The target is a DUF4242 domain-containing protein from the Terrabacteria group.

Target sequence: MARYLVIHTPIELEDTSVQVPARMAELARFAGAEDANPRWLKTWSPDLSDDRIFSLWDAERGAEIERVLLRFDFSTHMRMEALRVWEWGPEEVLASDTNVSVTSTE

Starting binder: SQAEELREFLRLKTEILRGQVRALERAVGRAERGGASREELERLLDRVNEAVKRATSIMVLMGPSPEVEDYYRRLVGFHATVKRLLAQ

Folding the sequences together gives this model.
Amino acid sequence: MARYLVIHTPIELEDTSVQVPARMAELARFAGAEDANPRWLKTWSPDLSDDRIFSLWDAERGAEIERVLLRFDFSTHMRMEALRVWEWGPEEVLASDTNVSVTSTE
Amino acid sequence: SQAEELREFLRLKTEILRGQVRALERAVGRAERGGASREELERLLDRVNEAVKRATSIMVLMGPSPEVEDYYRRLVGFHATVKRLLAQ
């Protein structure tokens, strides 16, 4: 299981076409469940003028996220880029320093 | 609440889209009546594409919405009209 940051970018029209609406509520029920695999964890919307979407997922591979987004009709509206990420912050830094602190007391 | 914040965010985005669609309806209508240069039509197409991207983003976030789906269908029509005028 790996953590992915997914960038969703709206697709421009190439020819006149009517696309099936994305099924967001169905996606939320399917991929938002605690036991879902892949699992949708969170989404950010940037400024009102930026139409991209950023989402955070747990998945075995990025291709599994892509299959879910295709199933729920996101791929006809948005192209996606899945970036494998490791999350860390101040708590993780300080916990790592605990290992350094243990070493210093030796 | 975060649900209220999401609803307000989507409401604001939809209001921006509504204004864009209304302005584009007028601009495309003027272009159809003649006199628009190729450069003016290309800028108009860019405006249509920007609004399409906004409608797409809203539909992805909200799910089905008769209002936004109507705006999207109108934008597809505007896109087709401007492309036709560019081909003349």
């Amino acid at each position: 299981m790996a953590r992915y940051l997914v960038i969703h970018t709206p697709i421009e029209l190439e020819d006149t076409s009517v696309q099936v609406p994305a099924r967001m509520a169905e996606l939320a029920r399917f991929a938002g469940a605690e036991d879902a695999n892949p699992r949708w964890l969170k989404t950010w919307s940037p400024d009102l003028s930026d139409d991209r979407i950023f989402s955070l997922w747990d998945a075995e591979r990025g291709a599994e996220i892509e299959r879910v987004l295709l199933r729920f009709d996101f791929s006809t509206h948005m192209r996606m880029e899945a970036l494998r990420v490791w999350e860390w912050g101040p708590e993780e830094v300080l916990a790592s320093d605990t290992n350094v602190s243990v070493t210093s007391t030796e | 609440s975060q649900a209220e914040e999401l609803r307000e965010f989507l409401r604001l985005k939809t209001e921006i889209l509504r204004g864009q669609v209304r302005a584009l309806e007028r601009a495309v209508g003027r272009a159809e009546r003649g006199g628009a240069s190729r450069e003016e039509l290309e800028r108009l197409l860019d405006r249509v594409n920007e609004a399409v991207k906004r409608a797409t983003s809203i539909m992805v976030l909200m799910g089905p919405s008769p209002e936004v789906e109507d705006y999207y269908r109108r934008l597809v029509g505007f896109h087709a009209t401007v492309k036709r005028l560019l081909a003349q």

Every structure and outcome here is computed, and none has been confirmed by experiment.

## Mutant 1

Problem: Sort E50D with A80E into one of three bins: predicted stronger binder, weaker binder, or no change.

Solution: No change, roughly. On the binder's helix 2, residue 50 only grazes target D51 before and after. On helix 3, E80 reaches target T16, to no evident benefit. The starting binder remains the working design.

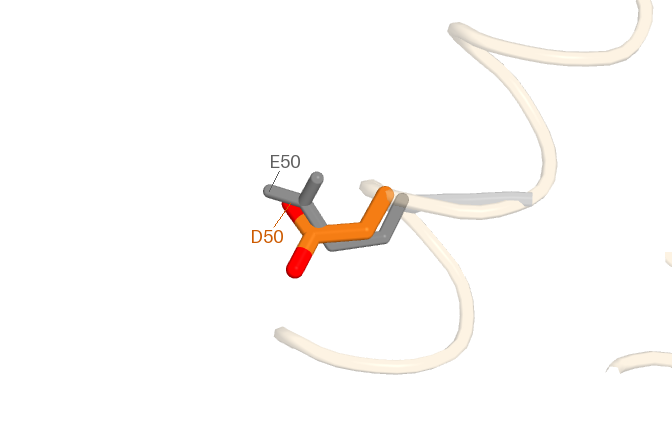
E50D, with no target residue near enough to draw; close-ups show old side chains in gray, new ones in orange and target residues in blue. In every panel, a dashed line is a polar contact in that particular model; the discussion ignores those that don't recur across predictions.

## Mutant 2

Problem: Good or bad for predicted binding: L12Y with V60F?

Solution: Neither, so both are set aside. Y12 on helix 1 loosens leucine's hold on target L48. F60 on helix 2 keeps target I53, F74 and M78, trading H77 for H8 and M24. This largely hydrophobic patch seems able to accommodate a ring.

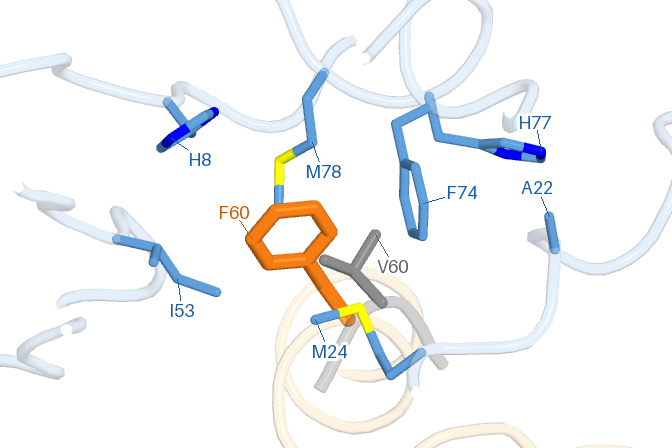
V60F among target H8, M24, I53, F74, H77 and M78.

## Mutant 3

Problem: Is predicted binding impaired by N49T with V76Y?

Solution: Yes, and the working design stays. T49 on helix 2 sits closer against target E12, while Y76 on helix 3 adds target T16 and S17 to valine's contact with L13. These added contacts do not explain the decline.

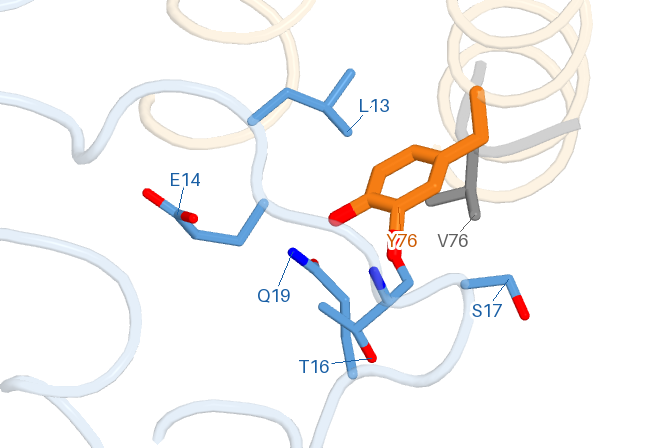
V76Y beside target L13, T16 and S17.

## Mutant 4

Problem: Judge the M59R, G63P mutant: does modelled binding drop?

Solution: No, it climbs, and this becomes the working design. M59 on helix 2 only brushed target A22 and H77, whereas the long, polar arginine hydrogen-bonds to the backbone of target Q19. P63 gives up glycine's faint contacts but may stiffen the binder's loop. Either swap could be responsible.

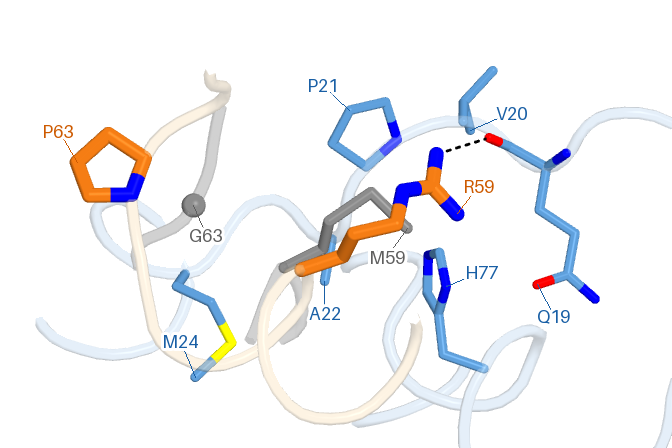
M59R and G63P near target Q19, A22, M24 and H77.

## Mutant 5

Problem: Tell me plainly whether K53N with T56Q helps or harms predicted binding.

Solution: Harms, so neither helix 2 swap is kept. N53 still touches target P10 but loses lysine's salt bridge to E12. Q56 leaves P10 and hydrogen-bonds to target Q19 and H77. Binder K13 also loses its bond to the target's L48 backbone, so the new bonds may come at the cost of fit elsewhere.

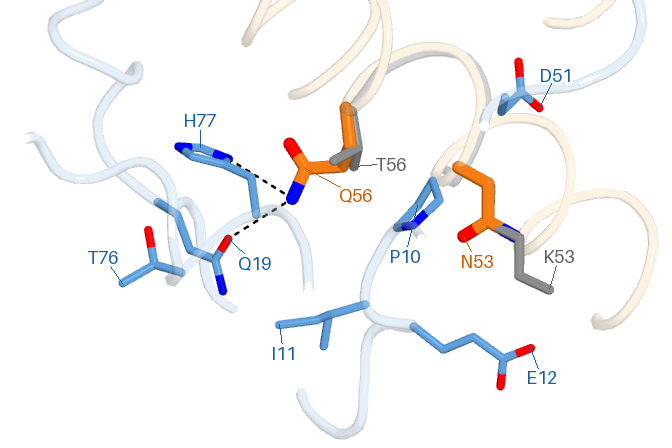
K53N and T56Q near target P10, E12, Q19 and H77.

## Mutant 6

Problem: Quick check on K13Y with Y72H: predicted gain, loss, or wash?

Solution: A large loss, and both are dropped. K13 on helix 1 forms a salt bridge with target D51 and bonds to the L48 and D50 backbones. Tyrosine hydrogen-bonds to D51 but has no charge to offer this acidic loop. On helix 3, H72 loses tyrosine's contact with target V18 and bond to Q19.

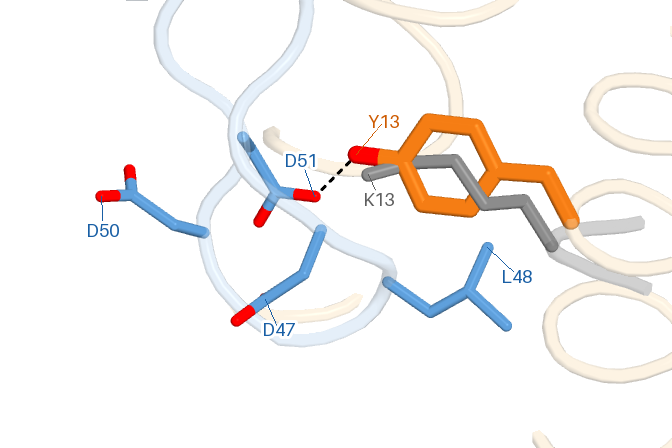
K13Y beside target L48, D50 and D51.

## Mutant 7

Problem: Sort K13M with R59K: predicted stronger binder, weaker binder, or no change?

Solution: Much weaker, so the working design stands. M13 still lies against target L48 but makes none of lysine's polar bonds. K59 retains a positive charge yet loses the bond to target Q19, suggesting that arginine's reach and shape count there.

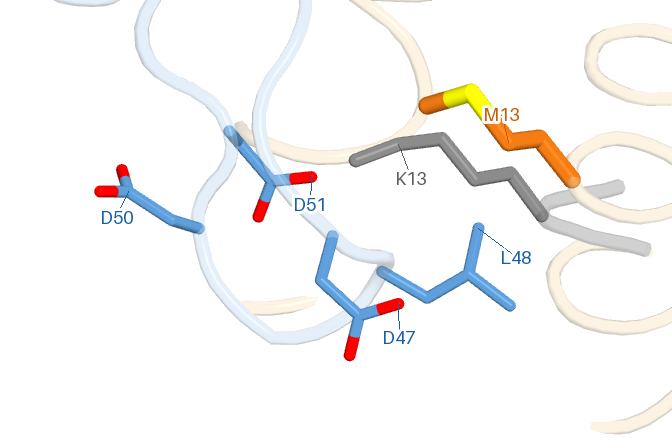
K13M beside target L48, D50 and D51.

## Mutant 8

Problem: Good or bad for predicted binding: K53D with E69L?

Solution: Bad, and neither is retained. D53 loses the salt bridge to target E12 and puts a negative charge against target D51, a likely repulsion. On helix 3, L69 gives up only a glancing contact with target P21.

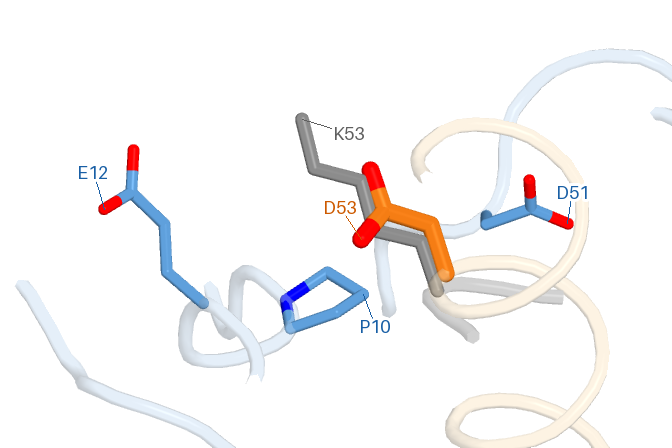
K53D near target P10, E12 and D51.

## Mutant 9

Problem: Is predicted binding impaired by T56S with H79F?

Solution: Not at all; it is enhanced, and both swaps enter the working design. The smaller S56 eases away from target P10 and H77. On helix 3, F79 extends histidine's contact with target L13 to E14 and D15. The hydrophobic ring plausibly covers this loop better, though its share of the gain is not isolated.

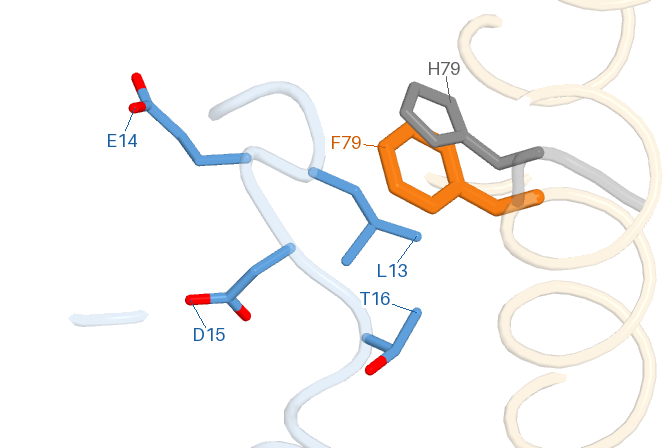
H79F against target L13, E14 and D15.

## Mutant 10

Problem: Judge the R54Q, S56E mutant: does modelled binding drop?

Solution: Yes, sharply, so it is discarded. Neutral Q54 on helix 2 loses arginine's salt bridge to target D51, and binder K13 and S57 each lose a bond to that loop's backbone. E56 gains a hydrogen bond to target H77, apparently too little to compensate.

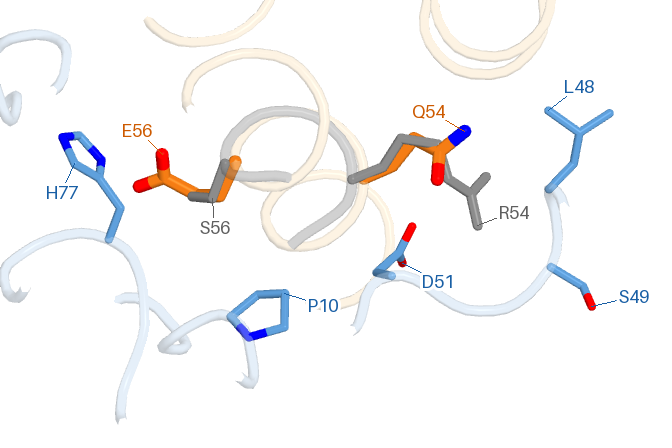
R54Q and S56E near target L48, D51 and H77.

## Mutant 11

Problem: Tell me plainly whether Y72R with F79Y helps or harms predicted binding.

Solution: Harms, and the working design is unchanged. R72 still bonds to target Q19 but leaves V18. Y79 gains a bond to the target's L13 backbone while losing E14 and D15. Broad ring contact may be worth more here than an added hydrogen bond.

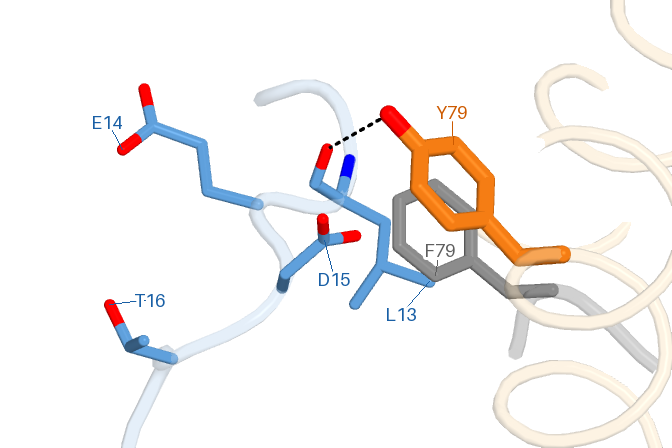
F79Y beside target L13, E14 and D15.

## Mutant 12

Problem: Quick check on L12K with V60L: predicted gain, loss, or wash?

Solution: A wash, so neither is adopted. K12 rests on target L48 as leucine did, presumably through its carbon chain. L60 adds target M24 and I53 to valine's F74, H77 and M78, but filling more of this patch brings no clear reward.

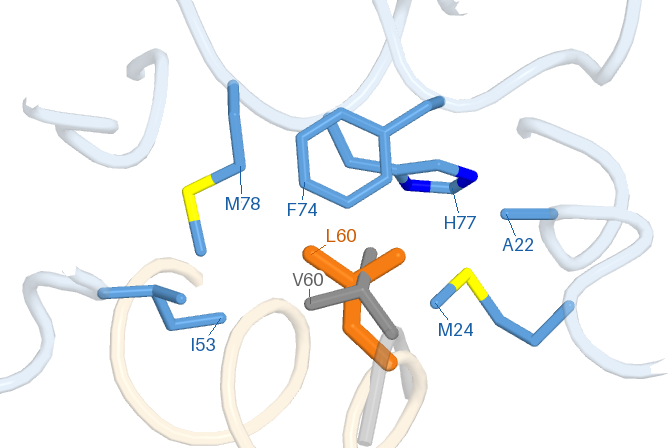
V60L among target M24, I53, F74, H77 and M78.

## Mutant 13

Problem: Sort R54L with S57L: predicted stronger binder, weaker binder, or no change?

Solution: Much weaker, and both helix 2 swaps are rejected. The leucines touch target D51, and L57 reaches M78, but arginine's salt bridge and serine's bond to the D51 backbone vanish. Crowding a carboxylate with hydrophobic groups is probably costly.

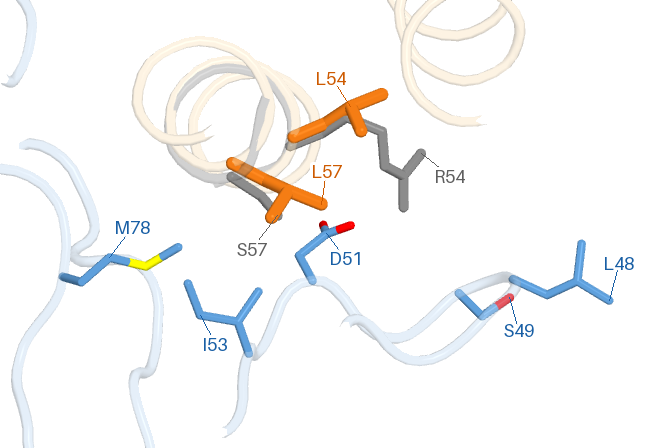
R54L and S57L near target D51 and M78.

## Mutant 14

Problem: Good or bad for predicted binding: V52Y with K53Q?

Solution: Good, and this is the new working design. On helix 2, the larger Y52 spans target E12 and L13, where valine met only L13. Q53 gives up the E12 salt bridge and bonds to the target's P10 backbone. That bridge thus seems dispensable, at least alongside Y52.

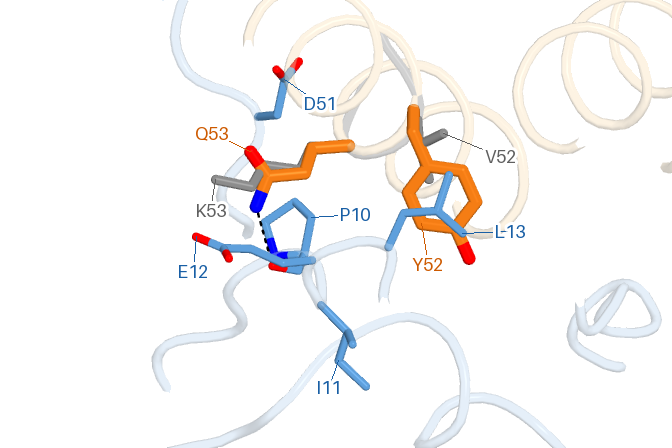
V52Y and K53Q along target P10, E12 and L13.

## Mutant 15

Problem: Is predicted binding impaired by R54L with F79T?

Solution: Yes, severely, so neither carries forward. L54 again forfeits the salt bridge to target D51, and binder S57 loses its backbone bond there. The small T79 holds target L13 but no longer reaches E14 or D15. Both losses may contribute.

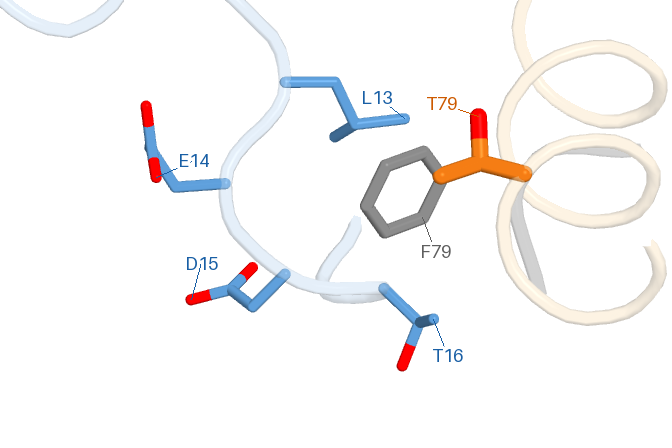
F79T beside target L13, E14 and D15.

## Mutant 16

Problem: Judge the Y52I, V60I mutant: does modelled binding drop?

Solution: Yes, steeply, and the working design holds. I52 keeps target L13 but loses E12, while binder N49 and Q53 lose their bonds to the same loop's backbone. I60 touches the same target residues that L60 did without harm, so suspicion falls more on removing the tyrosine.

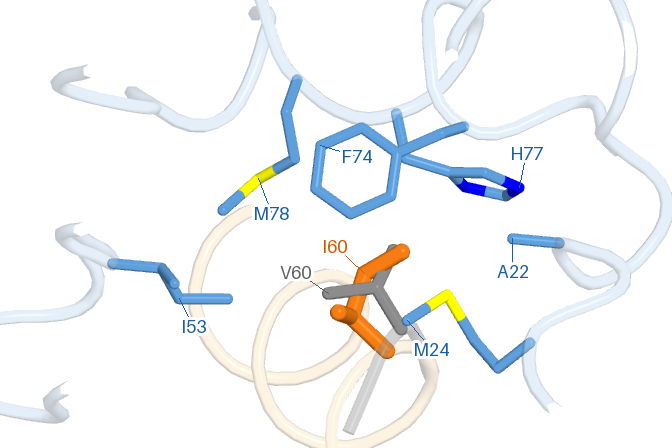
V60I among target M24, I53, F74, H77 and M78.

## Mutant 17

Problem: Tell me plainly whether V48I with R59S helps or harms predicted binding.

Solution: Harms, so both are left behind. Residue 48 on helix 2 just skims target L13 either way. S59 is probably too short to reach the target's Q19 backbone. Binder Y72 also loses Q19 and V18, and new bonds from Y52 to target Q19 and Y72 to H77 apparently fall short.

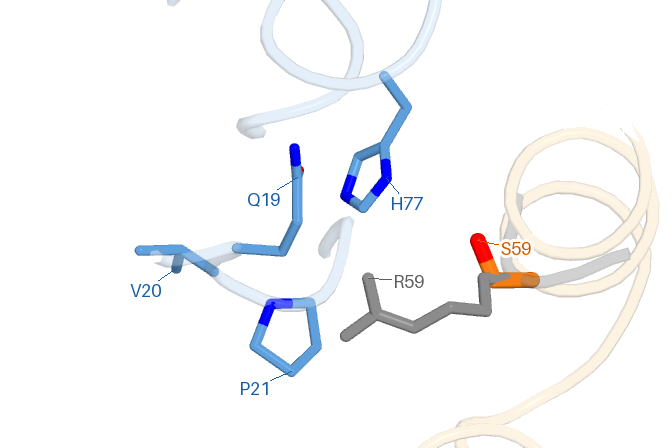
R59S near target Q19 and H77.

## Mutant 18

Problem: Quick check on R59K with Y72F: predicted gain, loss, or wash?

Solution: A large loss, and neither is kept. K59 lacks arginine's bond to the target's Q19 backbone. F72 touches Q19 but, without a hydroxyl, cannot bond to it, and also leaves V18. Releasing both holds on Q19 likely loosens this side of the interface.

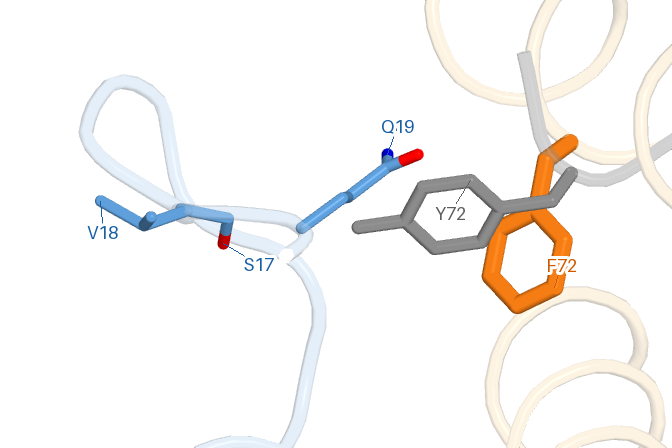
Y72F beside target V18 and Q19.

## What the target wants

The best design is mutant 14, which carries V52Y, K53Q, T56S, M59R, G63P and H79F. It is predicted to bind far better than the start, with a confidently modelled interface.

Final binder: SQAEELREFLRLKTEILRGQVRALERAVGRAERGGASREELERLLDRVNEAYQRASSIRVLMPPSPEVEDYYRRLVGFFATVKRLLAQ

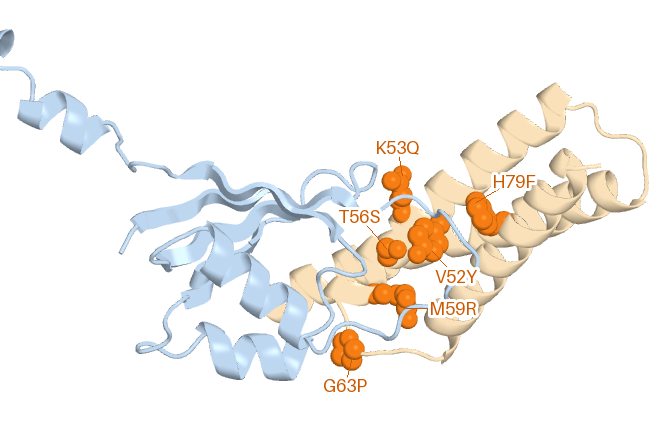
The final complex, with the target in pale blue, the binder in pale orange and the side chains changed from the start as orange spheres.

Because swaps came in pairs, preferences at single positions are inferences. At the target's acidic loop around D51, the predictions favor positive binder residues K13 and R54, with the small, polar S57 bonding to the backbone. At target Q19, they favor hydrogen bonds from binder R59 and Y72. Along target P10 to D15, they favor aromatic rings at binder 52 and 79, glutamine at 53 and a small side chain at 56.

Binder 60 suits a hydrophobic residue facing target F74 and M78, with valine, leucine and phenylalanine faring about equally. Binder F9, L12 and L61 add contacts at target L48 and I53, and position 12 appears tolerant.

The predictions argue against neutralizing binder 13 or 54, shortening R59, replacing Y72, shrinking the rings at 52 or 79, or placing aspartate at 53. Extra contacts seldom appear to pay when they come at the expense of existing bonds to the target's loops.